The target was 3-hydroxyacyl-ACP dehydratase from Chitinophagaceae.

Target sequence: MLIENLYTLDSYTHEGNKIIAIITINAIHKIFAGHFPGQPVLPGVCQLQIVKEMLERGVGKPLLLSEAGVCKFLRMIDPEKTNLLTVTIDYNASAADIGCNAVISSGEVVYLKMNGNFKVLSLS

Starting nanobody, numbered sequentially along the chain: EVQLVESGGGLVQPGGSLRLSCAASGRIPEIVMMGWYRQAPGKGRELVAGIDPVTGTPGYADSVKGRFTISRDNAKNTLYLQMNSLRPEDTAVYYCAFFILEYEDGEMKVKTYWGQGTLVTVSS

This is the structural model for those sequences.
């Protein structure tokens, strides 16, 4: 479940197995009052959820992270200082398995590098 | 450190039911995904069912959809798998896994914790 109004999708490009999305984080979202008072930080779980949602949009199917490879959060994202983010995904799909390499960045600064596998799942 | 302990496996006849439990102990920070996997003899480990803790939505592999139900008791940090209408091809060692966002060596990373497994045998 996407946290309501946490981000807006400004641009979405899907060519072959590469996705480039540009998003704007809502820096006044209520989540930042609790995470953290006086110093807003985009939670790591929200960053992973954003990657999943961008991949789901391109694949057109619901996904669940089935294997976490390298997932490194290299710098904190303060949405008051950096709210325009680029999400870059390279993926490969084989049957119900989707291998994914994703980066969240702003300009030359990299915030997240992740490698993992997603599974196409049936919701019930 | 997080420790996961599965229970509830056993021998059951085709058409029968079992309920697996996965008790998590220790300090559990942010959970990215929690799920049940299985490994049949001579096969790789496969995701059976999972919950995205951000959305709370369960998802299932096609082979178990409609027969298995995953659920979580947040108060007890316990993940369950209700398995109904069991078939011989469901015979496997079942593992629970938690993908957890942790701070390690000055970095925030996703780590995967596995239980030891519980054997389910479906046989006449």
């Amino acid at each position: 479940m996407l946290i309501e109004n946490l981000y807006t999708l400004d641009s979405y490009t899907h060519e072959g197995n590469k996705i480039i999305a540009i998003i704007t984080i809502n820096a006044i979202h209520k989540i930042f009052a609790g995470h953290f008072p006086g110093q807003p930080v985009l939670p790591g779980v929200c960053q992973l959820q954003i990657v999943k949602e961008m991949l789901e949009r391109g694949v057109g199917k619901p996904l669940l992270l089935s294997e976490a490879g390298v997932c490194k959060f290299l710098r904190m994202i303060d949405p008051e200082k950096t709210n325009l983010l680029t999400v870059t995904i390279d993926y490969n799909a084989s049957a119900a398995d989707i291998g994914c390499n994703a980066v969240i960045s702003s300009g030359e600064v990299v915030y997240l590098k992740m490698n993992g596998n997603f599974k196409v799942l049936s919701l019930s | 450190e997080v420790q996961l302990v599965e229970s509830g496996g056993g021998l059951v006849q085709p058409g029968g039911s079992l309920r697996l439990s996965c008790a998590a102990s220790g300090r559990i920070p942010e959970i990215v995904m929690m799920g049940w996997y299985r490994q049949a003899p001579g096969k790789g480990r496969e995701l059976v069912a999972g919950i995205d803790p951000v959305t709370g939505t369960p998802g299932y592999a096609d082979s178990v959809k409609g027969r298995f139900t995953i659920s979580r008791d947040n108060a007890k940090n316990t993940l369950y798998l209700q398995m109904n209408s069991l078939r011989p091809e469901d015979t496997a060692v079942y593992y629970c896994a938690f993908f957890i966002l942790e701070y390690e060596d000055g970095e925030m990373k996703v780590k995967t914790y596995w239980g030891q497994g519980t054997l389910v045998t479906v046989s006449s």

All structures, and all judgments of whether binding rose, fell or held steady, were computed rather than measured.

## Mutant 1: position 33

The predicted affinity for M to V at position 33 showed no real departure from the reference, meaning the best design so far, here the starting nanobody. This CDR1 methionine rested against target L64, and the shorter valine still reached it, although binder T57 lost its contact with target L123. Either nonpolar side chain apparently suited the leucine. M33 was kept.

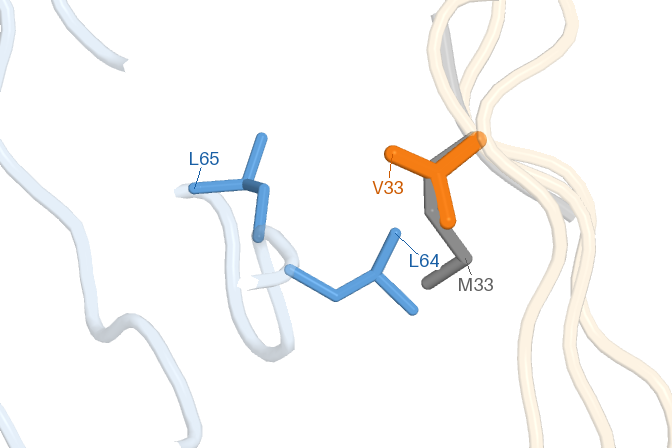
M to V at position 33 near target L64 and L65, with the old side chain in gray, the new one in orange and target residues in blue. Only one of the repeated predictions is pictured each time, with dashes for its possible hydrogen bonds; the text counts only contacts that most of the models share.

## Mutant 2: positions 50 and 107

For G to K at position 50 together with E to Q at position 107, binding was predicted to weaken relative to the reference. G50 in CDR2 had only grazed target L64, and E107 in CDR3 had only grazed target K72. The mutant docked differently: its K50 hydrogen-bonded to target H35 and lay against F36, while its Q107 met target E4. A long, charged lysine may have fitted poorly beside L64, but neither substitution was tested alone. Both were dropped.

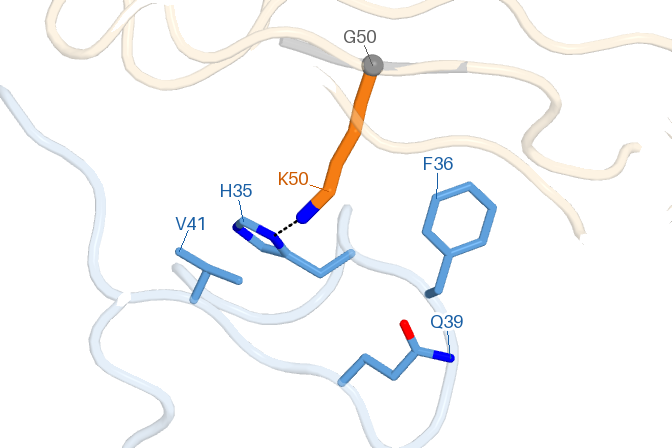
G to K at position 50, with the old binder laid onto the new pose near target H35, F36, Q39 and V41.

## Mutant 3: position 57

As a variant of the reference, the mutant with T to S at position 57 was predicted to be an equally effective binder. The CDR2 threonine leaned on target L123, whereas serine, one methyl group smaller, made no lasting contact with the target. That contact therefore seemed to contribute little. The reference stayed as it was.

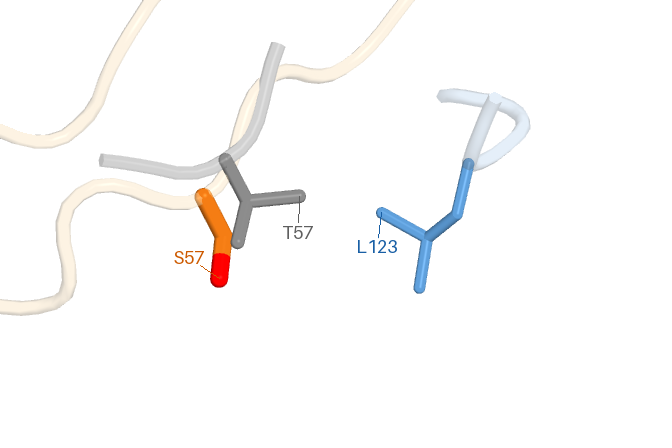
T to S at position 57, shown with target L123.

## Mutant 4: position 59

The mutant carrying G to S at position 59 was a far weaker binder than the reference in the prediction. This CDR2 glycine lay just within reach of target L121, S122 and L123. Serine pressed against L121, and binder T57 lost target L123. Losing that contact had been harmless in mutants 1 and 3, so a likelier explanation was that the site needed glycine's small size or backbone freedom. G59 was retained.

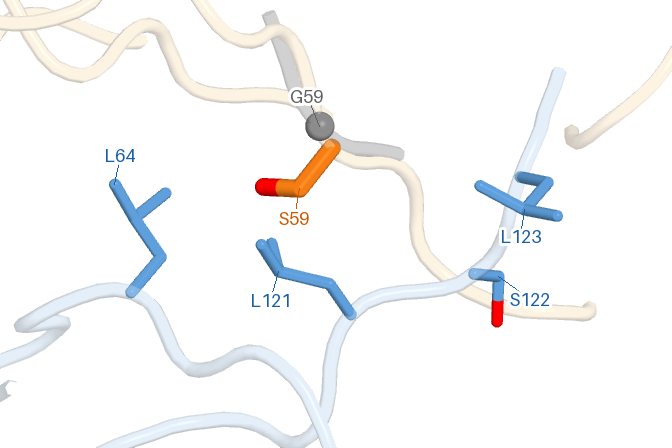
G to S at position 59, shown with target L64, L121, S122 and L123.

## Mutant 5: position 109

With K to V at position 109, computed binding came out stronger than for the reference. The CDR3 lysine had only brushed target C71 and F73. Valine settled against target K72, and the neighboring binder residue V110 gained a backbone-to-backbone hydrogen bond with target C71.

Valine's branched side chain favors an extended backbone, which may have helped CDR3 pair with this target strand. Removing a positive charge near K72 could also have helped. This mutant became the reference.

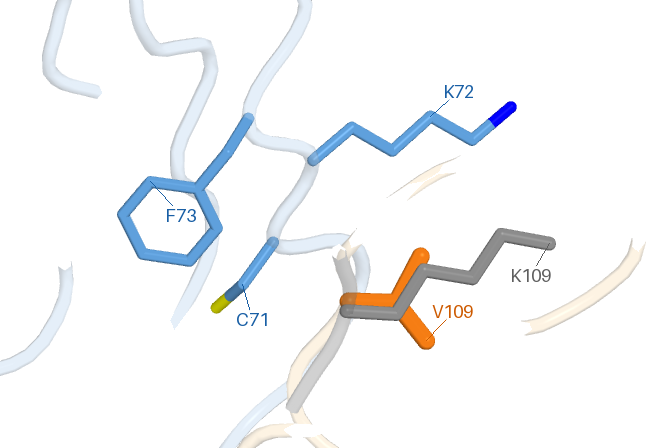
K to V at position 109 beside target C71, K72 and F73.

## Mutant 6: positions 32 and 108

The predicted affinity for V to A at position 32 plus M to E at position 108 was an improvement over the reference. In CDR1, valine had rested on target L48, whereas alanine only skimmed V45 and L48. In CDR3, glutamate did what methionine had done, lying against target F73 and sharing a backbone hydrogen bond with it. Binder V110 gained a contact with F73 as well.

A backbone bond does not require a particular side chain, which may explain why a charge was tolerated. The gain might have reflected a closer fit around F73, but it could not be assigned to either substitution. Both were carried into the new reference.

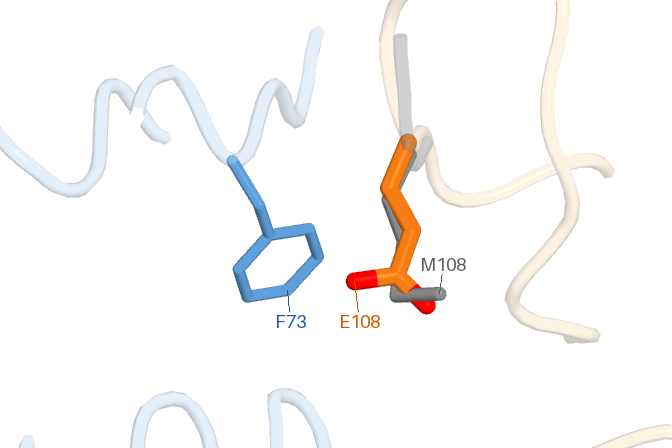
M to E at position 108 beside target F73.

## Mutant 7: position 30

For E to D at position 30, modelled binding was essentially unchanged relative to the reference. The CDR1 glutamate lay against target V45. Aspartate, with the same charge but one methylene fewer, hardly reached it, suggesting that this contact mattered little. E30 stayed.

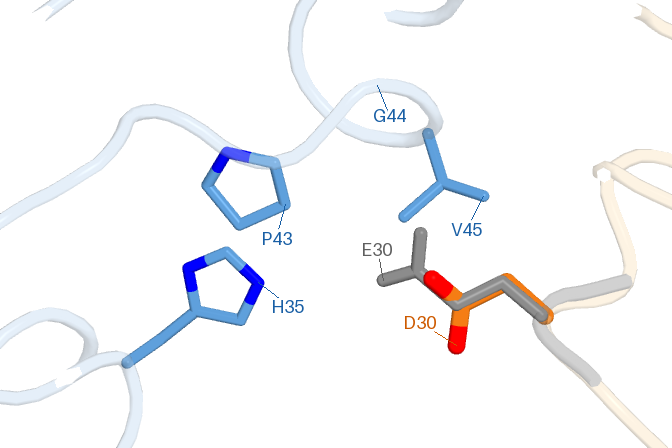
E to D at position 30, shown with target H35, P43, G44 and V45.

## Mutant 8: position 32

As a variant of the reference, the mutant with A to G at position 32 was expected to bind about equally well. Alanine had made marginal contact with target V45 and L48, and glycine kept only a faint touch on V45. Binder V54 also lost its contact with target L2. The alanine methyl seemed to add little to the interface, and the reference kept A32.

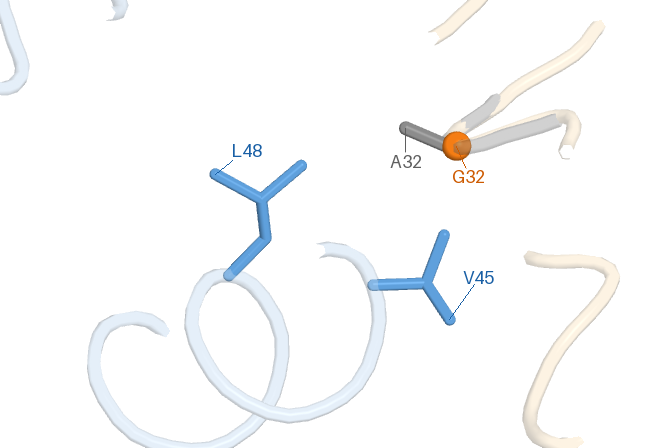
A to G at position 32, shown with target V45 and L48.

## Mutant 9: positions 52 and 101

The mutant combining D to S at position 52 with L to Q at position 101 was predicted to be a much weaker binder than the reference. D52 in CDR2 had formed a salt bridge with target K52, and L101 in CDR3 had nestled against target G44, V45 and F73. The mutant could not be placed reliably on the target, so its contacts were unknown. A polar amide plausibly suited that nonpolar patch poorly, although the effects of the two substitutions could not be separated. Neither was kept.

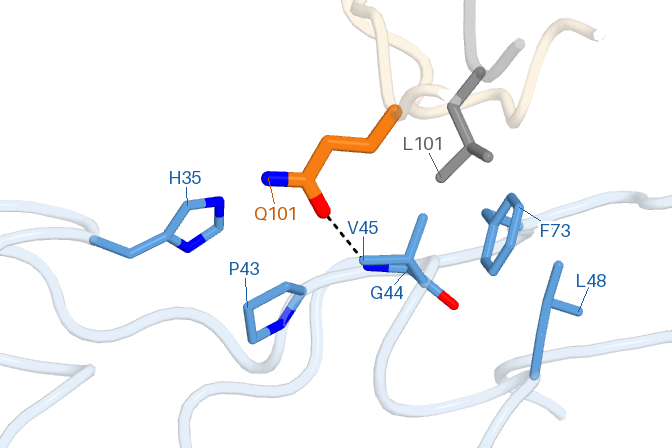
L to Q at position 101, shown with target residues including G44, V45, L48 and F73.

## Mutant 10: position 54

With V to A at position 54, predicted binding came out about equal to that of the reference. The CDR2 valine touched target L2, V45 and Q49, while alanine retained only Q49. The two lost nonpolar contacts appeared dispensable, but giving them up brought no gain, and V54 remained.

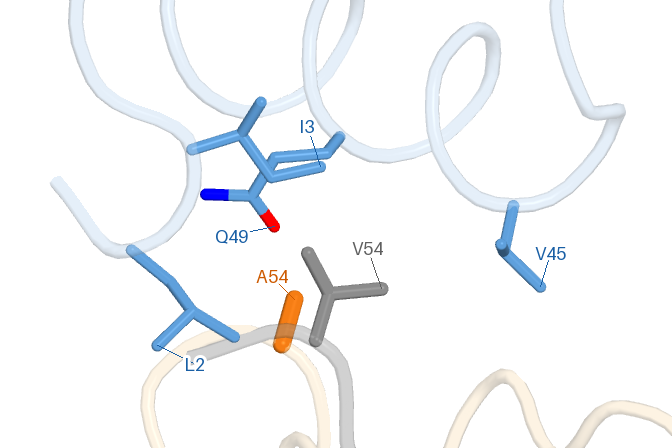
V to A at position 54, shown with target L2, I3, V45 and Q49.

## Mutant 11: position 112

The computed affinity for T to F at position 112 showed a steep decline from the reference. The CDR3 threonine had lightly touched target A68. Phenylalanine managed only a glancing contact with target S66, and binder V110 lost its contact with target F73. The large ring may have disturbed how CDR3 lay along the strand without finding a useful surface of its own. T112 was retained.

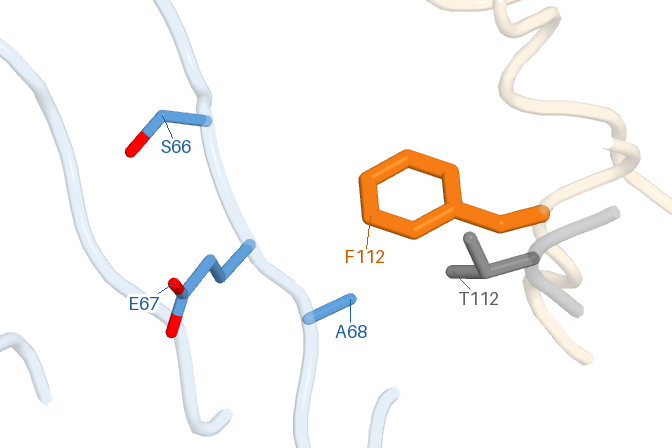
T to F at position 112, shown with target S66, E67 and A68.

## Mutant 12: positions 51 and 101

For I to T at position 51 together with L to R at position 101, binding was predicted to weaken sharply relative to the reference. Both side chains at position 51 in CDR2 only grazed target L64. Arginine at 101 still met target G44 and F73 but lost V45. Elsewhere, binder E107 gained a contact with target K72 while binder V109 lost its own, and binder L47 lost target S66.

As in mutant 9, a polar replacement for L101 accompanied a large loss, suggesting that this patch preferred a hydrophobic partner. Each case included a second substitution, however, so the inference remained tentative. The reference was unchanged.

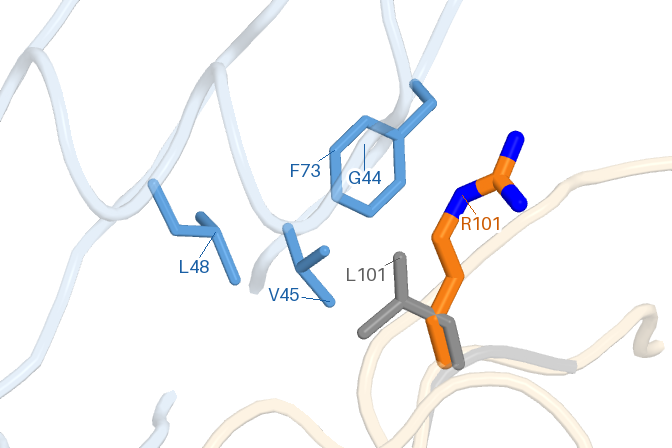
L to R at position 101, shown with target G44, V45, L48 and F73.

## Mutant 13: position 50

As a variant of the reference, the mutant with G to A at position 50 was predicted to be a weaker binder. Alanine made fuller contact with target L64 than glycine had, while binder V54 lost target L2. Even one methyl group may have crowded this site and shifted CDR2, so the added contact did not necessarily mean a better fit. G50 stayed.

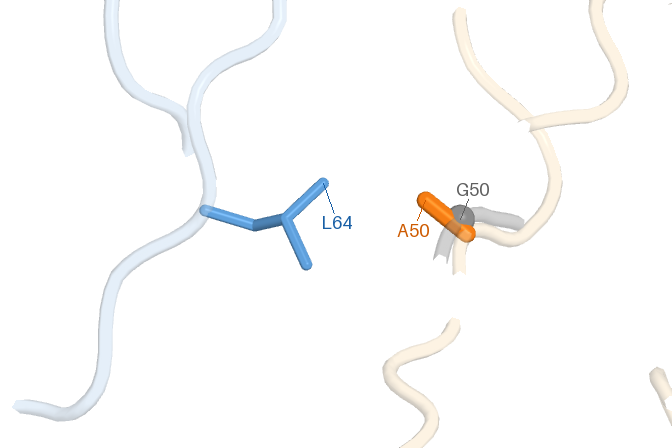
G to A at position 50 beside target L64.

## Mutant 14: position 52

The mutant carrying D to I at position 52 was modelled as a stronger binder than the reference. Aspartate's salt bridge with target K52 gave way to isoleucine packing against both that lysine and target L64. Binder L47 also gained a contact with L64, and binder T55 gained one with target Q49.

Lysine offers a hydrocarbon stem as well as a charged tip, and a salt bridge must repay the cost of taking its charges partly out of water. Isoleucine probably made better use of the nonpolar surface formed by the stem and the nearby leucine. This mutant became the reference.

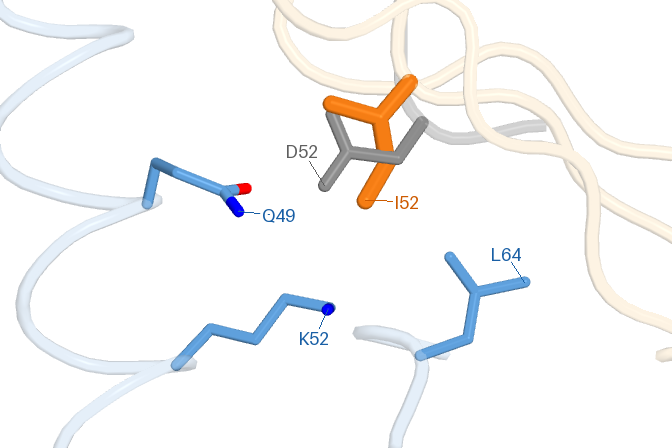
D to I at position 52, shown with target Q49, K52 and L64.

## Mutant 15: positions 50 and 110

With G to Y at position 50 and V to M at position 110, predicted binding came out far weaker than for the reference. G50 had sat at the edge of target L64. V110 had fitted against target A68, C71 and F73, with a backbone hydrogen bond to C71. No dependable arrangement of the mutant complex emerged. Tyrosine may have been too bulky, and methionine may have unsettled the strand pairing, but their effects were not isolated. Both were discarded.

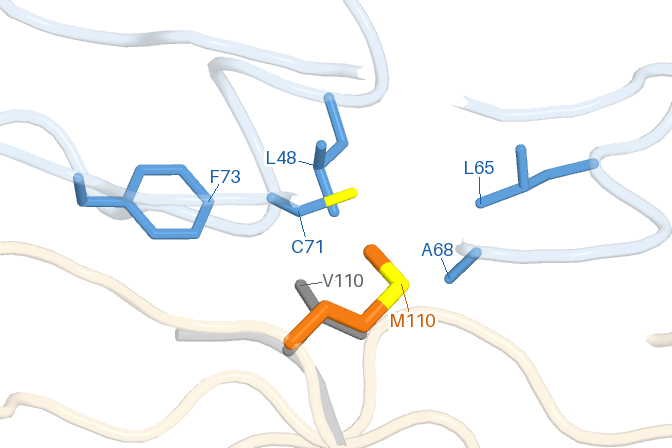
V to M at position 110, with the mutant laid onto the earlier design's pose near target L48, L65, A68, C71 and F73.

## Mutant 16: position 55

The predicted affinity for T to L at position 55 marked a large decline from the reference. Both threonine and leucine at this CDR2 position lay against target Q49, so the contacts did not explain the result. A small polar side chain might simply have suited the loop or the glutamine better. T55 was kept.

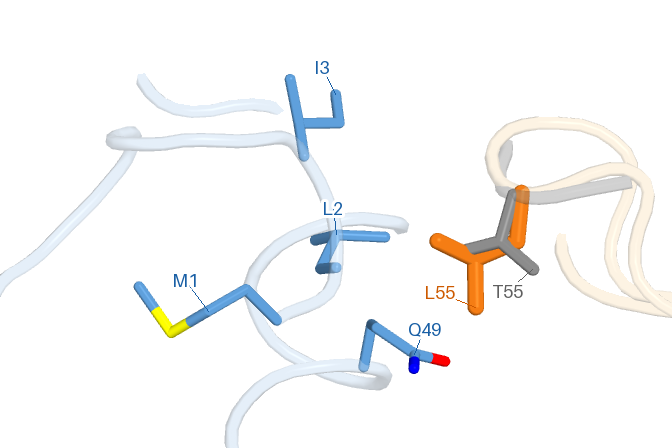
T to L at position 55, shown with target M1, L2, I3 and Q49.

## Mutant 17: position 50

For G to F at position 50, computed binding was greatly weakened relative to the reference. Glycine had just skirted target L64, and with phenylalanine the binder could not be positioned with any certainty. Here an aromatic ring was enough to cause the loss without a second substitution. Together with the alanine, lysine and tyrosine mutants, this suggested that there was little room for any side chain. G50 was retained.

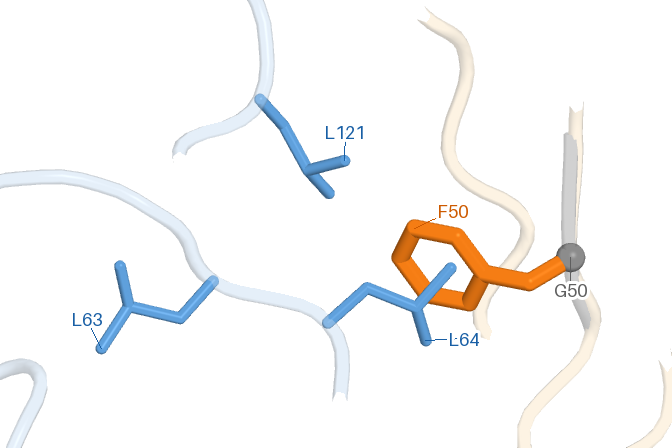
G to F at position 50, with the mutant laid onto the earlier design's pose near target L63, L64 and L121.

## The final design and the target's preferences

The best design was mutant 14, which was predicted to bind far better than the starting nanobody and had a confidently modelled interface. It carried V to A at position 32, D to I at position 52, M to E at position 108 and K to V at position 109.

Final sequence: EVQLVESGGGLVQPGGSLRLSCAASGRIPEIAMMGWYRQAPGKGRELVAGIIPVTGTPGYADSVKGRFTISRDNAKNTLYLQMNSLRPEDTAVYYCAFFILEYEDGEEVVKTYWGQGTLVTVSS

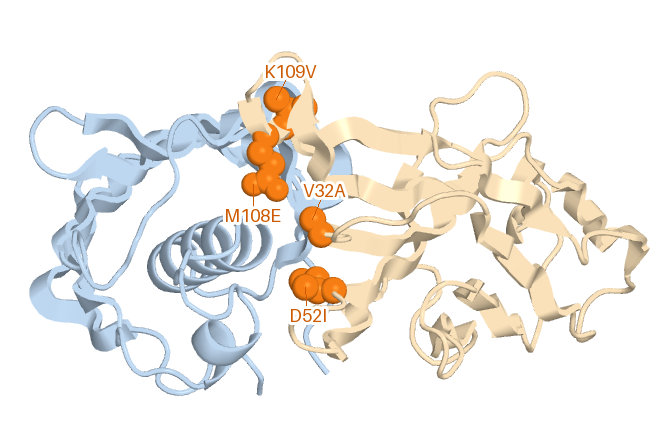
The whole final complex, with the target in pale blue, the binder in pale orange and the side chains that differ from the start as orange spheres.

The predictions favored a CDR3 paired with the target strand from C71 to F73. Binder positions 108 and 110 supplied the backbone hydrogen bonds, and valine served better than lysine at 109. Hydrophobic side chains appeared to suit the adjoining surface, with binder L101 on target G44, V45 and F73, and binder V110 on target A68, C71 and F73. In CDR2, they favored isoleucine over aspartate at 52, against target K52 and L64.

Other contacts persisted from start to finish but were never tested by substitution. Binder F99 lay along target L65 to A68, framework Y37 and L47 met target S66, and framework D62 and K65 met target S122. Binder positions 30, 32, 33, 54 and 57 tolerated smaller side chains.

The predictions argued against replacing the binder's glycines at 50 and 59, against bulky hydrophobic residues in place of its threonines at 55 and 112, and, less certainly, against polar or charged residues at 101. Overall, they favored backbone pairing and moderately sized nonpolar side chains at the main contacts, with small residues wherever space appeared tight.